# Editing a nanobody against a phosphomevalonate dehydratase small subunit-like protein

The target is the phosphomevalonate dehydratase small subunit-like domain-containing protein from Ignicoccus.

Target sequence: MTLKAFSRQVFEMKEVCGRALLVENLGKAEVVKVKGRISFLGEVNPKEGKLYDGRSIANRILIAKGPKGSTVGAYVIYALKYYSNAPLAIIFEEESDPIVVSGSVVAGITHGDKFGRIDVSDGELCEVIVDHGKLCLRC

Starting nanobody, numbered sequentially along the chain: QVQLQESGGGLVQAGGSLRLSCAASGNLSSYIAVGWYRQAPGKEREFVAGIFKRLPIYADSVKGRFTISRDNAKNTVYLQMNSLKPEDTAVYYCAAFSVEELGMYWGQGTQVTVSS

Co-folded model of the target and the binder:
Amino acid sequence: MTLKAFSRQVFEMKEVCGRALLVENLGKAEVVKVKGRISFLGEVNPKEGKLYDGRSIANRILIAKGPKGSTVGAYVIYALKYYSNAPLAIIFEEESDPIVVSGSVVAGITHGDKFGRIDVSDGELCEVIVDHGKLCLRC
Amino acid sequence: QVQLQESGGGLVQAGGSLRLSCAASGNLSSYIAVGWYRQAPGKEREFVAGIFKRLPIYADSVKGRFTISRDNAKNTVYLQMNSLKPEDTAVYYCAAFSVEELGMYWGQGTQVTVSS
């Protein structure tokens, strides 16, 4: 079938933007998409740079609905940087909290929130950019 | 590793002040975070104030009333608590987080009781 093949080759540009809470590194990386909210204390192994489901987040774009958990989560975010396993960016669909903001600022990890629904697939290659003062994902 | 000992708790009337101290047996500068948590009867332990690297962080319920500080020469962390309310009544715990061991170290706690 020729028309379906052509329409699948027509550009699908996905861009979604949100609030830039901290901008450090930008660039291209694979997405790691967590279902629902993320607890850094409960779900992240900073020594290995992995979620406890085995997916690596080091140098990748971590996407979640938003945060959950305690102040120790900020310390885990710092530990990711300490062990050289920091994600390229931490991106939330909903509003972040002071815990993750503090962890991201102290660790120097790009962080944004209020993106709204992020309709990208786990493992998809996206680019983190700044556009008109907003943090954006372009896939 | 580190052993933490709180002091300075006690009974105080609403509107009063207390200063808590946390003396450490080990070098607190090797811990990325040091601070205070509290637990009231029947409630979960909650964060009060901490120094994360050099950044002081406060729970919303204590902002403007409590001040955290650190004396590296004395290896001690302080919590100055002003304008105390009955809702501040709790056992206050000193805590430190080790990035190398990925763990929190806790003191024994000191009781703060604020009467109306």

Structures and outcomes here are all computed: each effect is judged by how a predictive model rates the interface, with nothing measured in a lab.

## Step 1: K53L + V99L

With K53L in CDR2 and V99L in CDR3, predicted binding is about the same as for the starting design. The binder's K53 hydrogen bonds to the target's Y78 and lies against Y78 and V106, while leucine keeps only the packing against Y78. At position 99, leucine still meets the target's A79 and Y82, but the backbone hydrogen bond to Y83 disappears. The contacts do not explain why these losses cost so little. The starting design remains the running best.

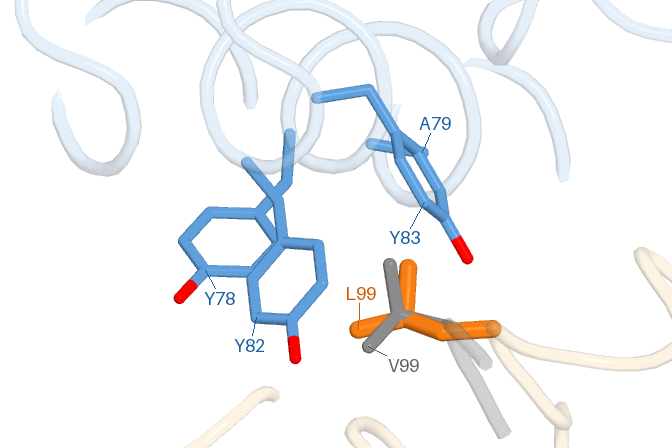
V99L beside the target's Y78, A79, Y82 and Y83, with the old side chain in gray, the new one in orange and target residues in blue. Each close-up shows one of several predicted models, with close polar atoms joined by dashes; a bond that most other predictions lack is treated as absent in the text.

## Step 2: A33L + F52I

Combining A33L in CDR1 with F52I in CDR2 gives a design that scores far below the running best. The binder's A33 rests on the target's Y75, and F52 spans a broad helical patch of the target: A74, Y75, Y78, S102, G103 and V106. The variant cannot be placed reliably. Leucine may crowd a space that suits alanine, or isoleucine may cover too little of the ring's patch. Neither edit is kept.

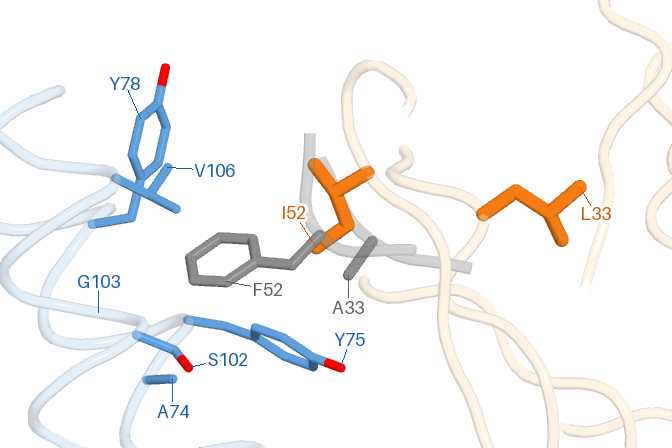
A33L + F52I laid onto the earlier design's pose, near the target's A74, Y75, Y78 and V106.

## Step 3: I57L + L102I

I57L in CDR2 and L102I in CDR3 together make predicted binding stronger. The binder's I57 only grazes the target's S102, whereas L57 settles against it. At binder position 102, isoleucine keeps leucine's contacts with P46 and K47 in a target loop. Both edits move a branch point without changing size or hydrophobic character, so a better match of shape is a plausible cause, though neither can be credited alone. This design becomes the running best.

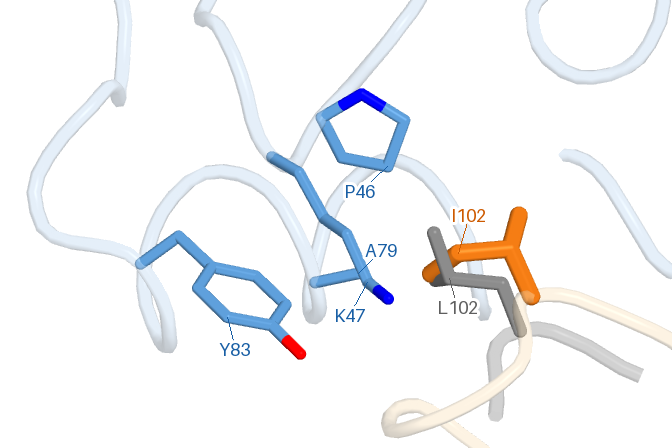
The binder's L102I edit with the target's P46, K47, A79 and Y83.

## Step 4: F97I + V99F

The CDR3 pair F97I + V99F ranks far lower than the running best. Before the edits, F97 lies against the target's V72 and Y75, while V99 meets its Y78, A79 and Y82 and makes a backbone hydrogen bond to Y83. Afterward, no dependable binding arrangement emerges. The pair in effect moves an aromatic ring along the target's helix, which may leave a gap at one site and crowd the other. Both edits are dropped.

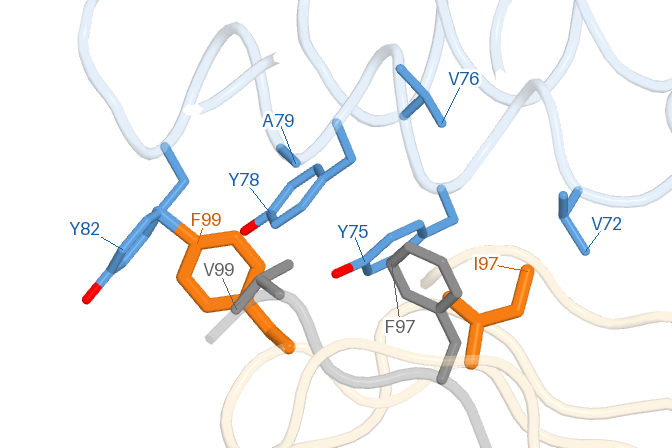
F97I + V99F alongside the target's V72, Y75, Y78, A79 and Y82.

## Step 5: V99I + I102W

For V99I + I102W, both in CDR3, predicted affinity is lower. I99 keeps valine's packing partners but touches the target's Y83 without the backbone hydrogen bond. W102 stays on the target's P46, leaves K47 and reaches V76 and A79.

Nearby, the binder's E100 loses its backbone hydrogen bond to the target's K47, and the binder's M104 comes away from the target's V72 and Y75. The bulky tryptophan may be rearranging the loop, gaining contacts at its neighbors' expense. The running best is unchanged.

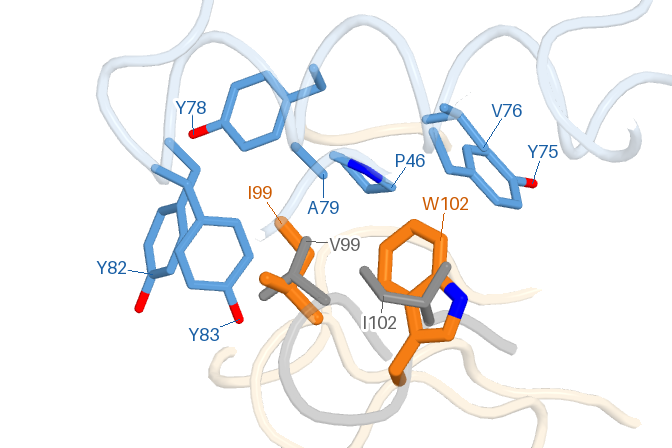
V99I + I102W with the target's P46, V76, Y78, A79, Y82 and Y83.

## Step 6: F97A + E100W

A design carrying F97A + E100W in CDR3 is expected to be a much weaker binder. Alanine removes the ring that covers the target's V72 and Y75. Tryptophan replaces a glutamate whose contact is a backbone hydrogen bond to the target's K47, an interaction that extra bulk has no obvious way to improve. The variant's position on the target is uncertain, and either edit could be responsible. Neither goes forward.

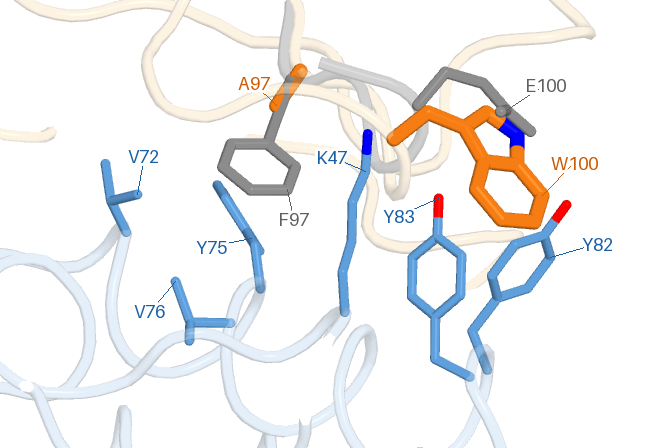
F97A + E100W overlaid on the earlier design's pose, with the target's K47, V72, Y75 and Y83.

## Step 7: F52M + V99I

Predicted binding with F52M in CDR2 and V99I in CDR3 is much weaker. M52 retains the target's A74, Y75, Y78 and V106 but loses G103, while I99 keeps all of valine's contacts.

The changes spread across the interface. The binder's I32 leaves the target's Y75. In the framework, Y37 now packs against the target's T71 and shifts its hydrogen bond to that residue's backbone, and F47 moves from T71 to the target's own I99. Flexible methionine may seat the nanobody less well than a flat, rigid ring. The pair is set aside.

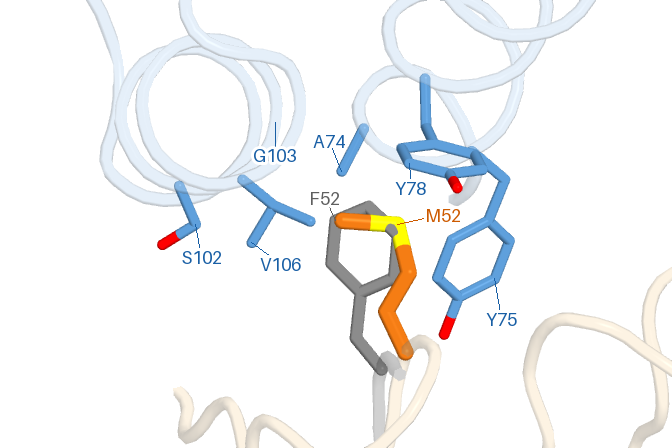
F52M among the target's A74, Y75, Y78, S102, G103 and V106.

## Step 8: L57A + I102L

L57A in CDR2, paired with I102L in CDR3, scores far below the running best. The old side chains touch the target's S102 and its P46 and K47, respectively, and the new ones cannot be located with confidence. Because I102L restores a residue that the starting design accommodates, suspicion falls more on L57A, which strips away most of a hydrophobic side chain. The running best keeps L57 and I102.

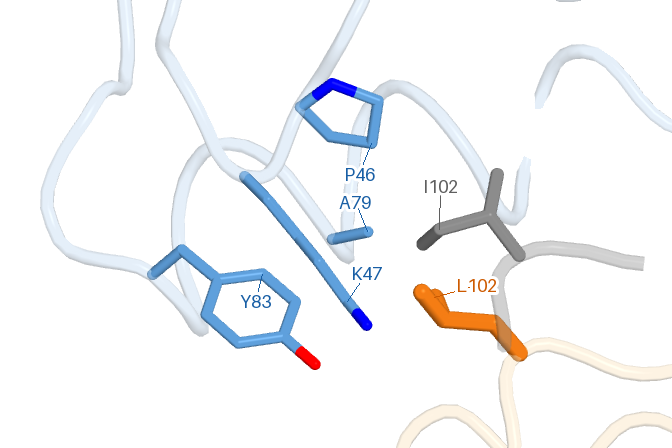
The binder's I102L edit near the target's P46, K47, A79 and Y83.

## Step 9: I32E + F52Y

With I32E in CDR1 and F52Y in CDR2, the design ranks far lower. The binder's I32 and F52 both lean on the target's Y75 and Y78, and the variant yields no trustworthy complex. Each edit brings polarity to a hydrophobic contact, a charge in one case and a hydroxyl in the other. Burying such groups is costly without a partner to replace the surrounding water, which may account for the result. Both are discarded.

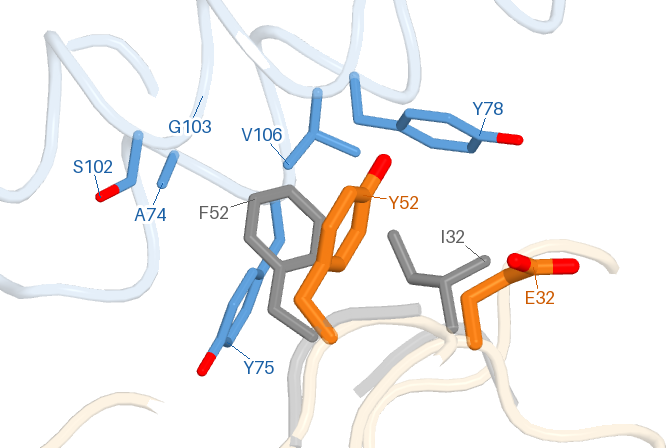
I32E + F52Y placed on the earlier design's pose, beside the target's A74, Y75, Y78 and V106.

## Step 10: V99I + E101R

The CDR3 edits V99I + E101R give higher predicted affinity. Like valine, I99 packs against the target's Y78, A79 and Y82 and makes the backbone hydrogen bond to Y83. Binder position 101 has no lasting target contact as either glutamate or arginine, and the binder's L57 loses its packing against the target's S102.

These contacts do not explain the gain. Isoleucine may fill its site more fully, or the charge reversal may act on the loop's shape or through longer-range electrostatics. Both edits join the running best.

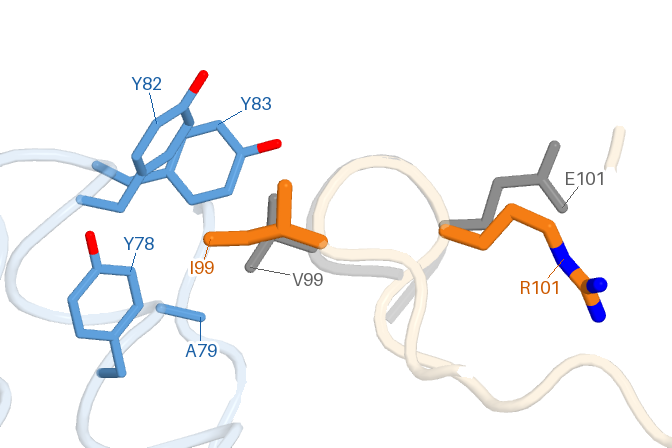
V99I + E101R with the target's Y78, A79, Y82 and Y83.

## Step 11: A33D + F97V

After A33D in CDR1 and F97V in CDR3, predicted binding is far weaker. Both original residues touch the target's Y75, and F97 also covers its V72. The model finds no convincing placement for the variant. Aspartate brings a charge to where a methyl group meets the tyrosine, while valine offers much less surface than phenylalanine, so the pair may undermine the same patch twice. Neither is retained.

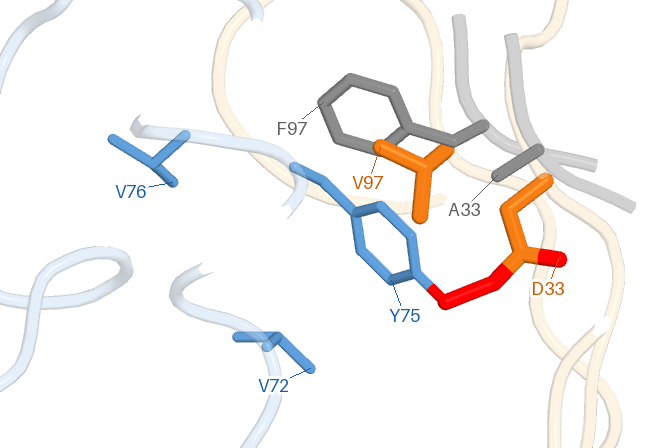
A33D + F97V next to the target's V72, Y75 and V76.

## Step 12: L55F + F97W

The design with L55F in CDR2 and F97W in CDR3 scores far below the running best. The binder's L55 brushes the target's S102 and V106, whereas F55 makes no consistent contact. W97 lies against the target's V72 and Y75 just as phenylalanine does. Such modest contact changes do not account for so large a drop, although a ring at position 55 might disturb the shape of CDR2. The running best stays as it is.

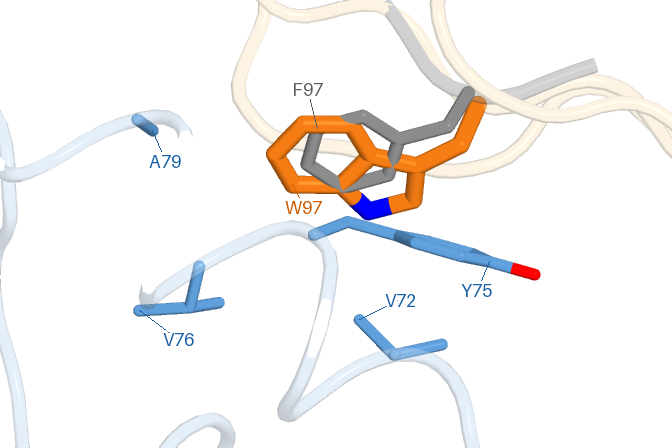
F97W beside the target's V72, Y75, V76 and A79.

## Step 13: F97W + G103R

With F97W + G103R, both in CDR3, the nanobody is expected to be a stronger binder. W97 keeps the target's V72 and Y75 and now extends to V76 and A79, while the binder's M104 gives up its contact with V72. Binder position 103 has no persistent target contact before or after.

The larger ring plausibly covers more of the helix's hydrophobic face, though arginine could help indirectly by restricting a loop that glycine leaves flexible. The contrast with step 12 suggests that the partner edit matters greatly and points toward L55F as the trouble there. This design becomes the running best.

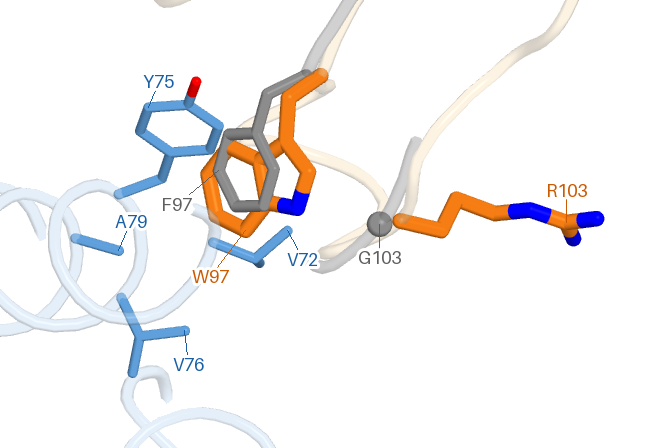
F97W + G103R with the target's V72, Y75, V76 and A79.

## Step 14: A33L + F52Y

A33L in CDR1 plus F52Y in CDR2 leaves predicted affinity much lower. In the running best, A33 touches the target's Y75, and F52 covers its A74, Y75, Y78, G103 and V106. The variant is too uncertainly positioned to show new contacts. Both edits add bulk around the target's Y75, so crowding is a reasonable guess. Each also appears in an earlier losing pair, but neither is tested alone, and neither is kept.

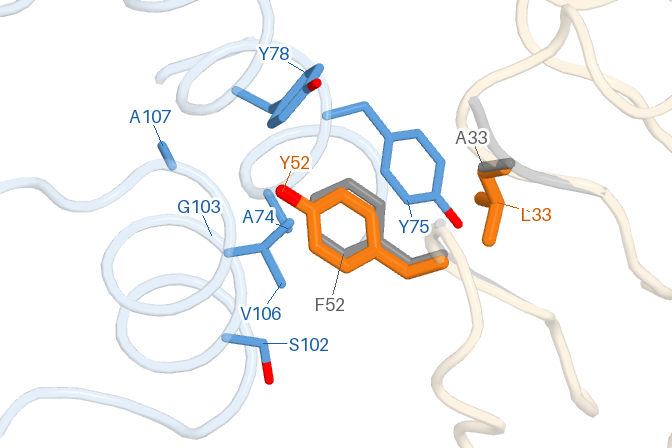
A33L + F52Y superimposed on the earlier design's pose, near the target's Y75, Y78, G103, V106 and A107.

## Step 15: K53F + I99V

Pairing K53F in CDR2 with I99V in CDR3 produces a design that ranks far lower. Phenylalanine's side chain cannot supply lysine's hydrogen bond to the target's Y78, and valine trims the residue lying against its Y78, A79 and Y82. No reliable complex is predicted.

Valine serves at position 99 in earlier designs, and step 1 loses the K53 hydrogen bond with little effect. A poor fit for the rigid ring at position 53 therefore seems likelier than the missing bond alone. Both edits are dropped.

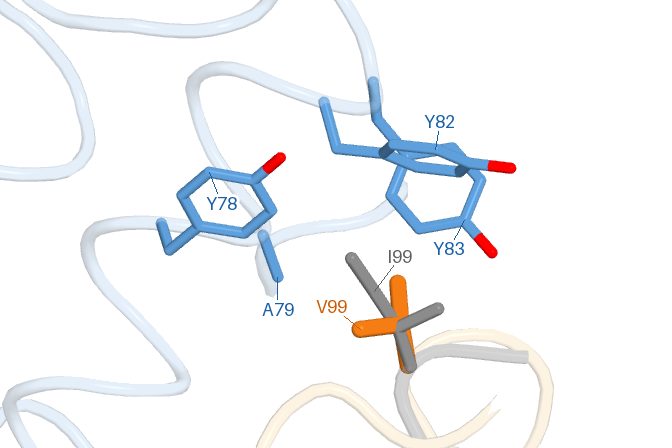
I99V laid onto the earlier design's pose, with the target's Y78, A79, Y82 and Y83.

## Step 16: W97I + I99V

W97I + I99V in CDR3 makes predicted binding much weaker. The binder's W97 and I99 cover adjoining stretches of the target's helix, from V72 to Y83, and both touch its A79. With both side chains shortened, the model cannot settle on a placement. Since earlier designs accommodate V99, losing the aromatic ring at position 97 is the likelier cause, in line with steps 4, 6 and 11. The running best stands.

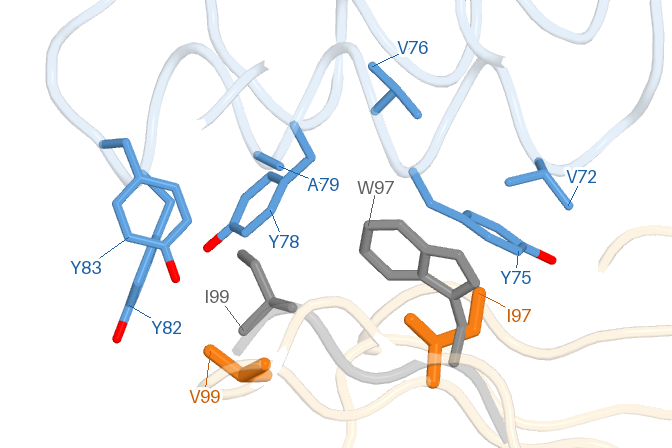
W97I + I99V on the earlier design's pose, alongside the target's V72, Y75, A79, Y82 and Y83.

## Step 17: K53G + W97L

The variant with K53G in CDR2 and W97L in CDR3 scores far below the running best. Glycine removes the side chain that meets the target's Y78 and V106 and may loosen CDR2. Leucine is hydrophobic but lacks the broad face that tryptophan presents to the target's V72, Y75, V76 and A79. The predicted arrangement is doubtful, and the two effects cannot be separated. Neither edit is carried forward.

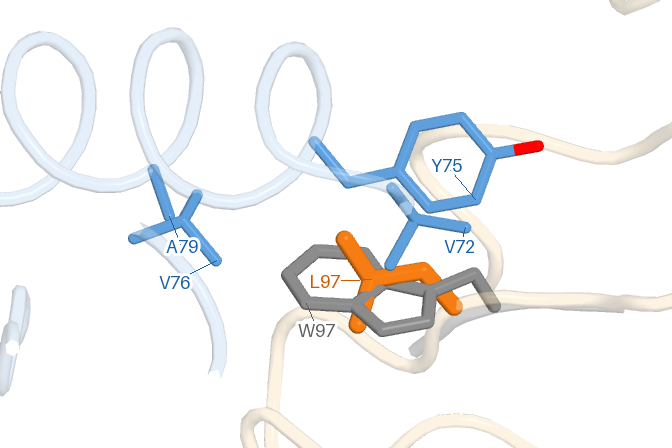
W97L near the target's V72, Y75, V76 and A79.

## Step 18: A33L + I99M

For A33L in CDR1 with I99M in CDR3, predicted affinity is far lower. Leucine again enlarges the small residue beside the target's Y75, and methionine replaces a branched side chain with a more flexible one at the target's Y78, A79 and Y82. No credible binding geometry results. Every pair containing A33L fares badly, which suggests crowding there, although I99M may contribute. The pair is rejected.

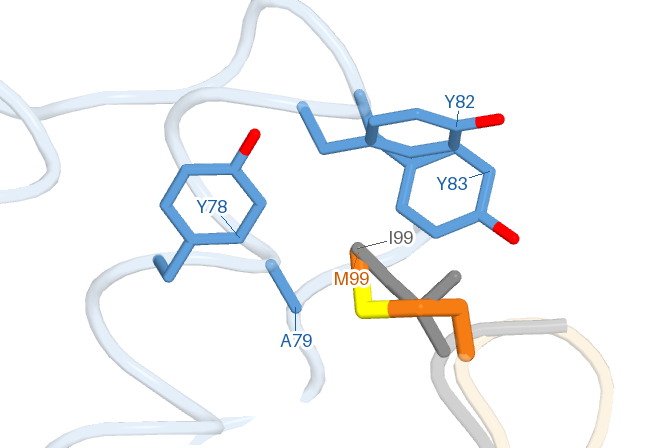
I99M beside the target's Y78, A79, Y82 and Y83.

## The resulting design: I57L + F97W + V99I + E101R + L102I + G103R

The best design overall comes from step 13 and includes the edits of steps 3 and 10. It ranks far higher than the starting nanobody, and its interface is predicted with confidence.

Final sequence: QVQLQESGGGLVQAGGSLRLSCAASGNLSSYIAVGWYRQAPGKEREFVAGIFKRLPLYADSVKGRFTISRDNAKNTVYLQMNSLKPEDTAVYYCAAWSIERIRMYWGQGTQVTVSS

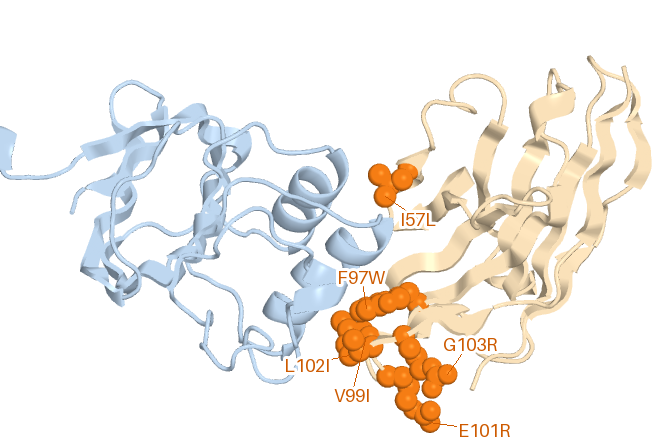
The whole final complex, with the target in pale blue, the binder in pale orange and the side chains that differ from the start as orange spheres.

## What this target wants from a binder

The predictions favor hydrophobic coverage of the target's helical surface around Y75 and Y78, built on two aromatic binder residues. F52 bridges those tyrosines and the target's G103 and V106, while W97 covers its V72, Y75, V76 and A79. Phenylalanine also serves at position 97. Beside these rings, the favored designs keep a nonpolar I32 and a small A33.

Further along the helix, the predictions favor a branched aliphatic side chain at binder position 99, with another at 102 against the target's P46 and K47. The best design has isoleucine at both. Hydrogen bonds border this packing, from the binder's Y37 to the target's T71, from K53 to its Y78, and through a backbone bond from E100 to its K47. The framework's F47 also rests on the target's T71. The binder's L57, R101 and R103 arrive in improving pairs but make no steady contact in the final interface, so their roles remain uncertain.

The predictions disfavor pairs that remove the ring at binder position 97, replace F52, enlarge A33, put an acidic residue at 32 or 33, or cut 53 or 57 down to a tiny residue. Pairs that add a large ring at 53, 55, 99, 100 or 102 also rank lower. Because every edit comes with a partner, the recurring patterns at positions 33, 52 and 97 are the firmest guide: keep alanine at 33, phenylalanine at 52 and a broad aromatic side chain at 97.